The starting design is a 91-residue minibinder that rests two helices against its target, a bacterial thioesterase (YiiD_Cterm).

Target: MSKVHTMFERIARIPLGRHVFSRFVSLRAPYFSTIRPLITELRPGSCTIVMKDRWAVRNHLKTVHAIAMCNLCELTMGMALHPGMPSHLRWIPREMRARYLKKARGTLTGRCEFDPGRLHTGDNDLLVTVSDSSGDTVMDAVITVLVSEVKSA

Starting design: HIEFEEVEDEDGGYYIIIFRLPVKVGGKEYDITFVLRFSKKQKLTPEALEVLKDLAEFFEEMVSEDPSEEDAIFMVREFQGILRLLVRSVQ

Folding the sequences together gives this model.
């Protein structure tokens, strides 16, 4: 279990602890803070993040902006993947293929889940789904990540 | 870099937690000190203290990369806000 996963487990026992953790994660990658993410579940290969439908994340049609949802997808995938990545491996995103399936209103939930044991060097495709409060999928995205070995001298 | 002090007073006392973090900004060295005060009436559990240590360690790693002055100010202000939220969360 990585230090990040251990920290999440500890802090989640404190009232508002998930909010503290999520704000700290946003500090390390400040652009993600624009959606004010709340990480509600975090394990190796698994992450759930909630975002509220705030005025600042809406498009001119008064639905949640497609780019805000892409932000949610990348953060959810990154948190599902990065904290459990073995120290001899690194990753970079190569592609996001997004489908916008339903107009997004209200609180949205991003979910990424995969078997960490199936990660391999090379391209790995990871699925993120975004659902609304009704449980309907409003967006999904396949993010291709390139996993490679950290070369040492 | 975390120091812990107890102070007694008429209302049961309080804990002071002091973070001293050396930071290098633009090639210049600074010491940043965060001071947190918890009433002994709060539920400052061992778990909360471990969270505080974890946050301090990750923040120290983040600022070790010699950020620009503007970035360092942002990082420090945000971390102070995170610490204040943590203090409120243990009440």
């Amino acid at each position: 279990m990585s230090k990040v996963h251990t920290m999440f487990e500890r802090i989640a026992r404190i009232p508002l602890g998930r909010h503290v953790f999520s704000r700290f994660v946003s500090l390390r990658a400040p652009y993600f803070s624009t959606i004010r993410p709340l990480i509600t579940e975090l394990r190796p290969g698994s992450c759930t993040i909630v975002m509220k439908d705030r005025w600042a994340v809406r498009n001119h049609l008064k639905t949640v902006h497609a780019i805000a949802m892409c932000n949610l997808c990348e953060l959810t995938m990154g948190m599902a993947l990065h904290p459990g990545m073995p120290s001899h491996l690194r990753w970079i995103p190569r592609e996001m293929r997004a489908r916008y399936l339903k107009k997004a209103r209200g609180t949205l939930t991003g979910r990424c889940e995969f078997d960490p044991g199936r990660l391999h060097t090379g391209d790995n495709d990871l699925l993120v789904t975004v659902s609304d409060s009704s449980g309907d999928t409003v967006m999904d995205a396949v993010i291709t990540v390139l996993v490679s070995e950290v070369k040492s001298a | 870099h975390i120091e812990f002090e107890e102070v007694e007073d008429e209302d049961g006392g309080y804990y002071i937690i002091i973070f001293r973090l050396p930071v290098k900004v633009g090639g210049k060295e600074y010491d940043i000190t965060f001071v947190l005060r918890f009433s002994k009436k709060q539920k400052l559990t061992p778990e909360a203290l471990e969270v505080l240590k974890d946050l301090a360690e990750f923040f120290e790693e983040m600022v070790s990369e010699d950020p620009s002055e503007e970035d360092a100010i942002f990082m420090v202000r945000e971390f102070q806000g995170i610490l204040r939220l943590l203090v409120r969360s243990v009440q």

The binder's first helix lays Val51, Leu55, Phe58, Phe59 and Met62 along a largely hydrophobic strip of the target that includes Met7, Ile11, Ile14, Phe24 and Leu27. The second adds Phe74, Phe79, Ile82 and Leu85, reaching from target Pro30 to His19. Binder Asp54, Glu57 and Glu78 form salt bridges with target Arg10, Lys3 and Arg23, respectively.

All structures and binding outcomes here are computed, not measured. Each variant alters the binder and is compared with the baseline, the best design so far.

## Variant 1: E47W/V51M

On the first helix, Glu47 grazes target Arg13, while Val51 sits against target Arg10, Ile11 and Ile14. What happens when both grow larger?

Prediction: Binding is much weaker, and the model cannot place the binder reliably. Tryptophan removes a charge near an arginine and methionine may fit poorly in valine's space, but either could be responsible.

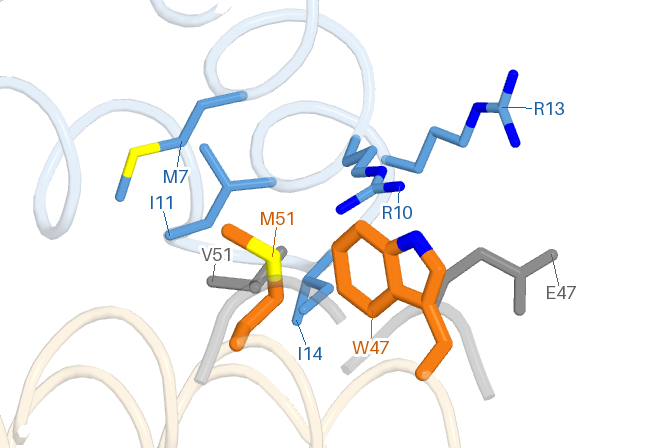
V51M and E47W near target Arg10, Ile11, Arg13 and Ile14, with old side chains gray, new ones orange and target residues blue. In every panel, a dashed line is a polar contact in that particular model; the description keeps to bonds found in a majority of the models.

## Variant 2: E50D/F58Q

Also on the first helix, Glu50 leans on target Arg10, and Phe58 covers target Met7 and Phe24. How does a shorter acid fare alongside an amide replacing the ring?

Prediction: Binding is stronger, and this becomes the baseline. Asp50 only brushes Arg10, Val51 loses that arginine, and Gln58 keeps Phe24 but not Met7. Fewer contacts do not explain the gain, though glutamine may suit a spot near target Arg28.

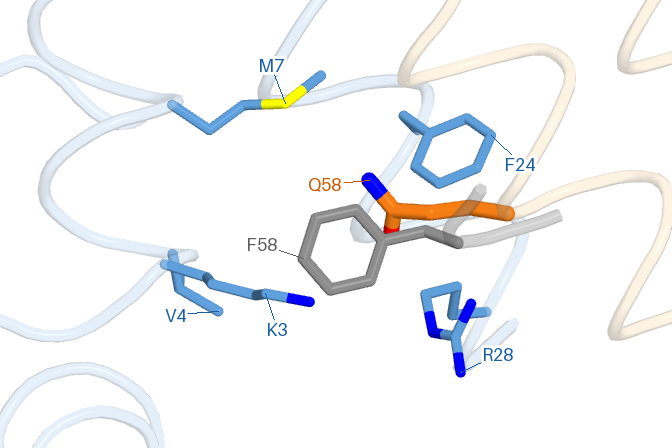
F58Q beside target Met7, Phe24 and Arg28.

## Variant 3: M62F/S89T

Met62, on the first helix, touches target Leu27 and Arg28. Ser89, on the second, hydrogen-bonds to the backbone of target Pro15 and touches Leu16. Is there room for more bulk?

Prediction: The pair is very harmful. Thr89 keeps serine's interactions and adds packing against Pro15, while Phe62 loses Arg28. A rigid ring may follow this surface less well than flexible methionine.

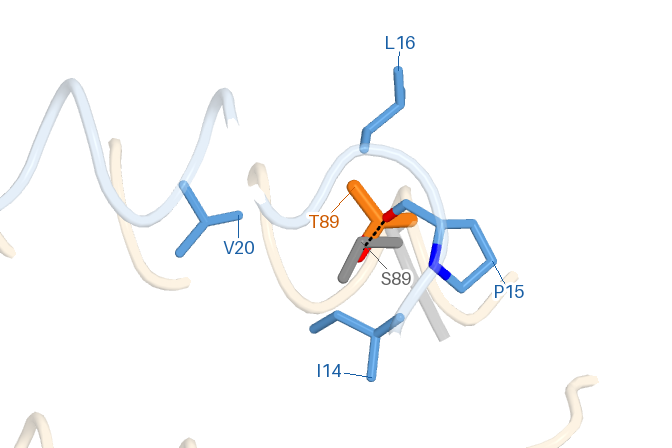
S89T beside target Pro15 and Leu16.

## Variant 4: F59Q/I82Q

Phe59 on the first helix meets target Leu27, and Ile82 on the second nestles against target Arg23, Phe24 and Leu27. Can glutamine serve in both places?

Prediction: Binding is far weaker, with no dependable docking arrangement. Burying amides against hydrophobic side chains probably sheds water without supplying replacement hydrogen bonds.

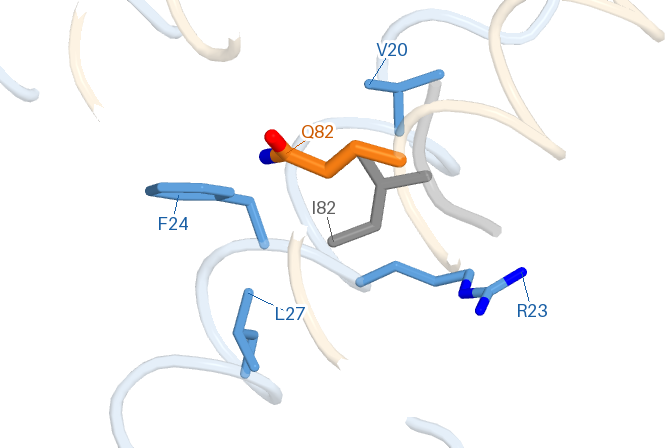
I82Q, overlaid on the baseline's pose, near target Arg23, Phe24 and Leu27.

## Variant 5: E47Q/M75Q/G81A

In this baseline, Glu47 forms a salt bridge with target Arg13. On the second helix, Met75 and Gly81 lightly touch target Leu27 and Arg23, respectively. What do two amides and a methyl group do?

Prediction: They weaken binding. Gln47 only skims Arg13, Gln75 settles against Leu27, and Ala81 remains marginal. The lost charge pair is a plausible cause, though it is not tested alone.

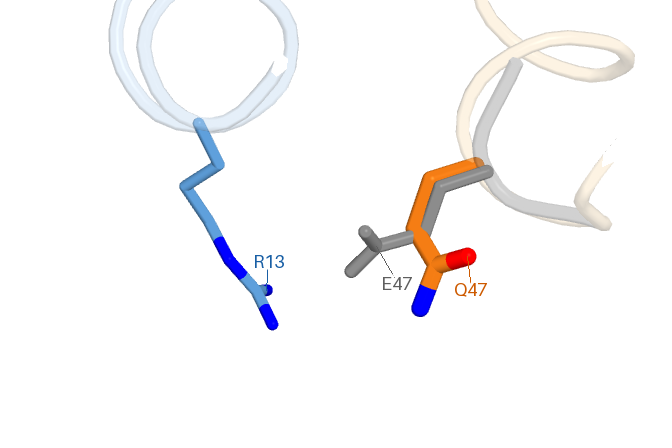
E47Q beside target Arg13.

## Variant 6: E47W/D50E/Q58V

Along the first helix, Glu47 pairs with target Arg13, Asp50 brushes target Arg10, and Gln58 touches target Phe24. How does the binder respond to two hydrophobic side chains and a return to Glu50?

Prediction: Binding is much weaker. Trp47 lies against Arg10 and Arg13 without a salt bridge, and Val58 touches Phe24 and Arg28. Glu50 makes no lasting contact, and binder Leu55 loses target Met7. Nonpolar packing seems a poor substitute for polar groups near these arginines.

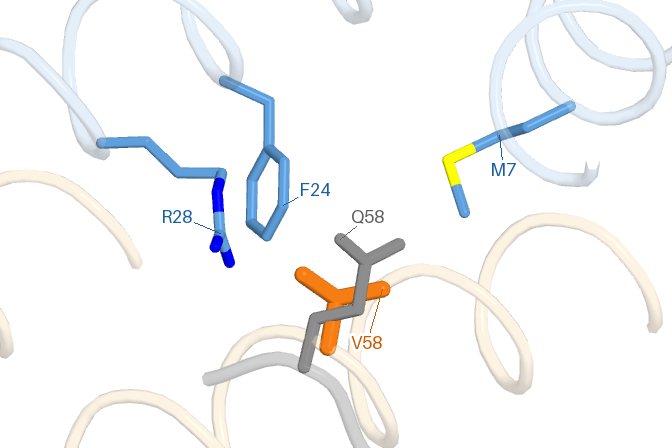
Q58V near target Met7, Phe24 and Arg28.

## Variant 7: D54L/E78V/I82R

Asp54 on the first helix pairs with target Arg10. On the second, Glu78 pairs with target Arg23 and touches Leu27, and Ile82 contacts both plus Phe24. What follows from trading two acids for hydrophobic residues and introducing arginine?

Prediction: This is very harmful, leaving the binder's position uncertain. Neither salt bridge can form, and Arg82 would bring positive charge close to Arg23. Any of these could contribute.

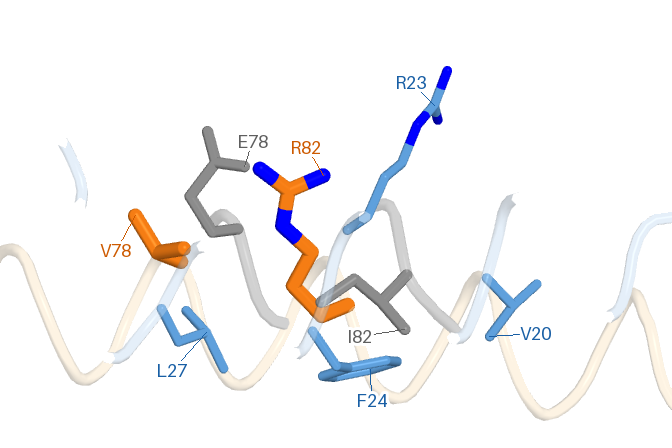
I82R and E78V near target Arg23, Phe24 and Leu27.

## Variant 8: V23A/L52I

Binder Val23 lies in the second strand and Leu52 in the first helix, and neither consistently touches the target. Do conservative substitutions here matter?

Prediction: Binding is stronger, giving a new baseline. Neither new residue reaches the target, but Val51 regains target Arg10. A shift in the binder's internal packing is possible, although the contacts leave the cause unclear.

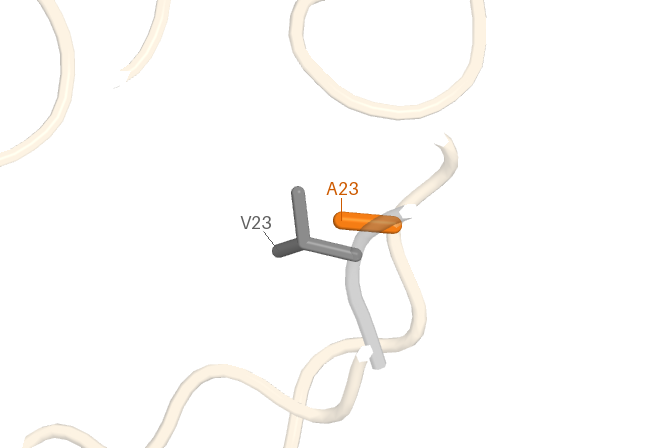
V23A in the binder, with no target residue close enough to be drawn.

## Variant 9: L55S/L85V

Leu55 on the first helix touches target Phe24, and Leu85 on the second touches target His19 and Val20. What if both shrink?

Prediction: Binding weakens greatly. Ser55 still meets Phe24, Val85 trades His19 for target Leu16, and binder Glu61 gains a salt bridge with target Arg28. However, Val51 loses Arg10, and binder Phe59 and Phe79 both lose Leu27, suggesting that smaller side chains unsettle the wider interface.

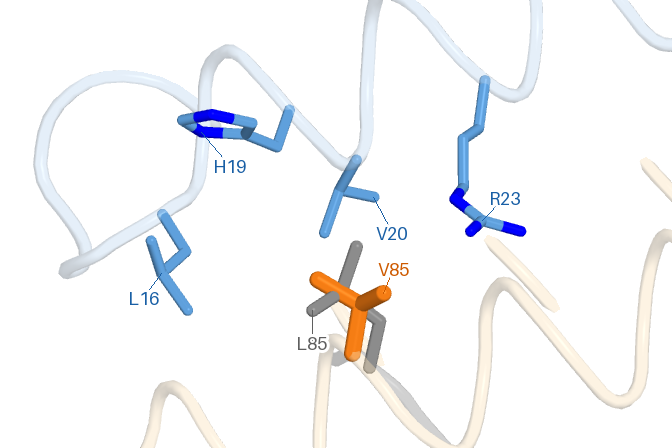
L85V near target Leu16, His19 and Val20.

## Variant 10: D50P/Q58F/E61N

On the first helix, Asp50 and Glu61 graze target Arg10 and Arg28, respectively, while Gln58 meets target Phe24. How does restoring Phe58 work with both acids replaced?

Prediction: The combination is very harmful. Pro50 contacts Arg10 and Phe58 recovers Met7, but Asn61 has no stable partner, and binder Met75 and Phe79 lose target Leu27. Proline may distort the helix, and losing negative charge near arginines may add to the cost.

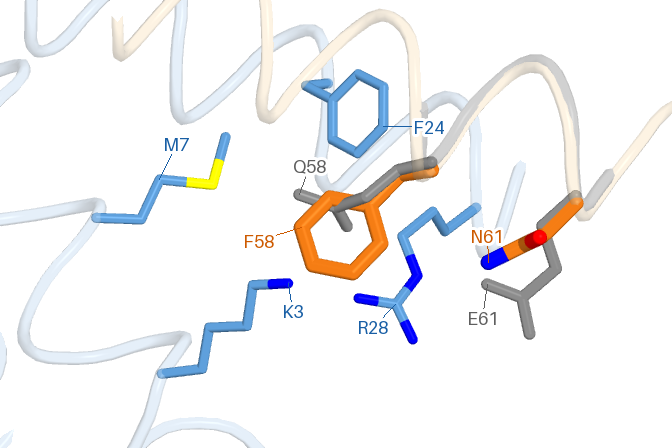
Q58F and E61N near target Met7, Phe24 and Arg28.

## Variant 11: F59I/I82Y

Phe59 rests on target Leu27, which Ile82 also touches, along with Arg23 and Phe24. Can the aromatic ring move from the first helix to the second?

Prediction: Binding is far weaker, and no trustworthy complex emerges. Isoleucine may leave a gap at 59, while tyrosine may crowd 82.

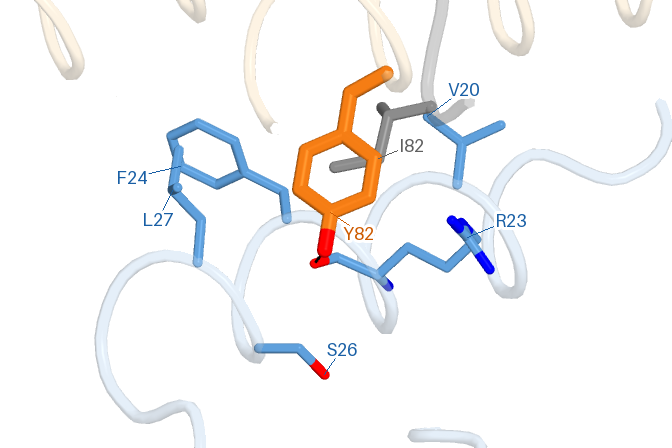
I82Y near target Arg23, Phe24 and Leu27.

## Variant 12: V51Y/E78R/I82Y

Val51 now contacts target Met7, Arg10 and Ile11. Glu78 pairs with target Arg23, and Ile82 lies against Arg23, Phe24 and Leu27. What do two tyrosines and a charge reversal bring?

Prediction: They bring much weaker binding and an unresolved placement. Arg78 would be expected to repel Arg23, and either ring could hold the helices off the target.

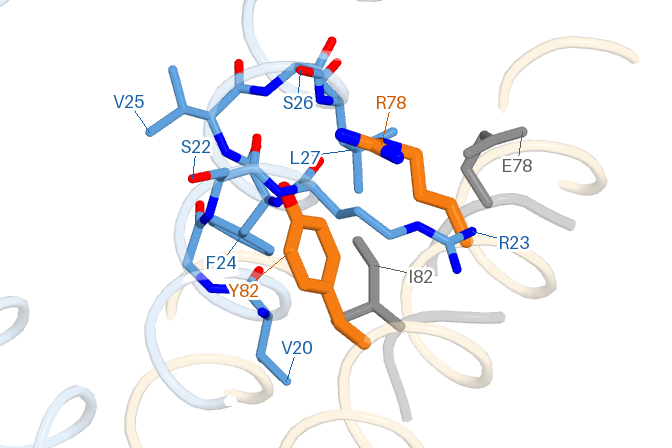
I82Y and E78R, overlaid on the baseline's pose, near target Arg23, Phe24 and Leu27.

## Variant 13: F79Y/I82W

Phe79 and Ile82, a turn apart on the second helix, share target Phe24 and Leu27. What is the effect of adding a hydroxyl to one and making the other tryptophan?

Prediction: The effect is very harmful, and the model finds no convincing fit. The hydroxyl may lack a polar partner, and tryptophan may be too large.

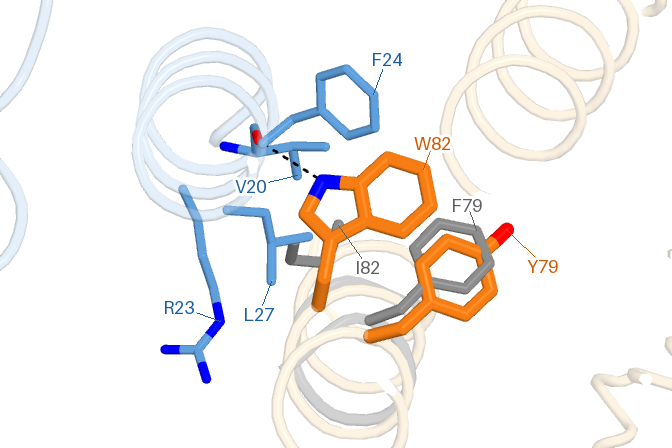
I82W and F79Y near target Phe24 and Leu27.

## Variant 14: I82W/L86Y

Ile82 meets target Arg23, Phe24 and Leu27, and Leu86, a turn further along, touches target Val20. How do large aromatics fare at both?

Prediction: Binding is much weaker, with no well-defined binding mode. Crowding is a reasonable explanation, since both rings exceed the side chains they replace.

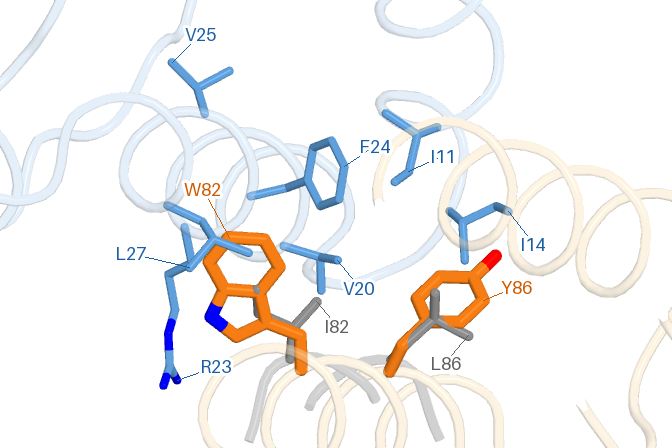
I82W and L86Y near target Val20, Arg23, Phe24 and Leu27.

## Variant 15: E3T/E8D/V51I

Binder Glu3 in the first strand and Glu8 in a loop have no persistent target contacts. Val51 touches target Met7, Arg10 and Ile11. What comes of replacing both glutamates and adding one carbon at 51?

Prediction: Binding is stronger, and the variant is carried forward. Thr3 and Asp8 stay off the interface, while Ile51 contacts Arg10, Ile11 and Ile14 and leaves Met7. Isoleucine may fill this spot better while keeping valine's branching, though the distant substitutions could also contribute.

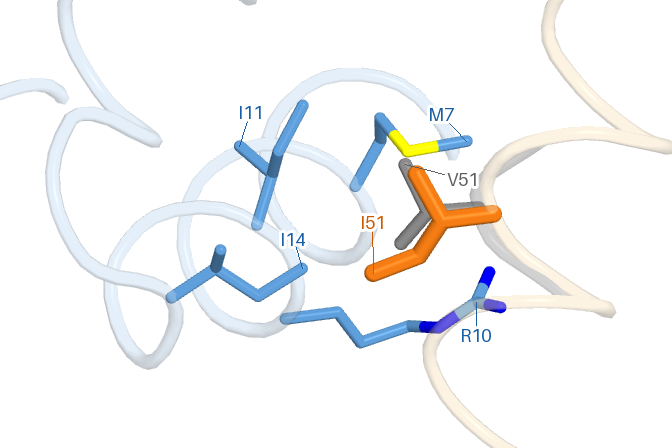
V51I near target Met7, Arg10, Ile11 and Ile14.

## What the target wants

Variant 15 is the best design overall, carrying E3T/E8D/V23A/E50D/V51I/L52I/F58Q. Its predicted binding is much stronger than the starting design's, and its interface is modelled with confidence.

Final design: HITFEEVDDEDGGYYIIIFRLPAKVGGKEYDITFVLRFSKKQKLTPEALDIIKDLAEQFEEMVSEDPSEEDAIFMVREFQGILRLLVRSVQ

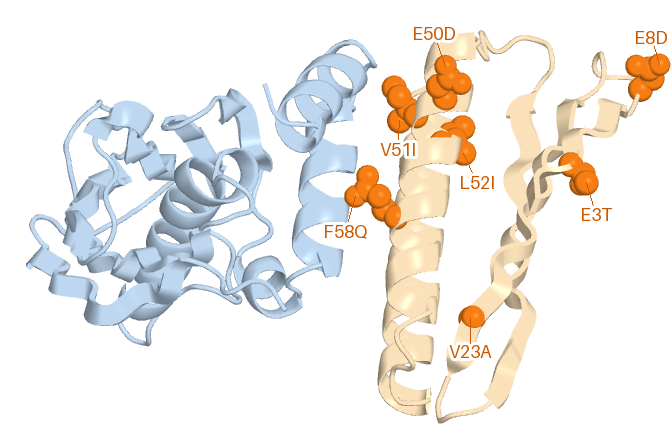
The final complex, with the target pale blue, the binder pale orange and side chains that differ from the start as orange spheres.

The predictions favor a closely fitted hydrophobic center. Binder Leu55, Phe59, Met62, Met75, Phe79 and Ile82 cover target Phe24 and Leu27. Leu85 and Leu86 meet target Val20, and Phe74 meets target Pro30. Position 51 appears to suit a branched aliphatic side chain, such as isoleucine, against target Ile11 and Ile14.

Around that center, they favor polar partners. Binder Glu47, Asp54 and Glu78 form salt bridges with target Arg13, Arg10 and Arg23, respectively. Gln58 touches target Phe24 while hydrogen-bonding to Arg28, and Ser89 hydrogen-bonds to the backbone of target Pro15.

They argue against removing or reversing those acids, shrinking the interface leucines, putting proline in the first helix, or forcing large rings into the center. Every variant replacing Ile82, whether with a polar, charged or aromatic residue, has far weaker predicted binding. Because substitutions always come in groups here, these preferences remain inferences about individual positions.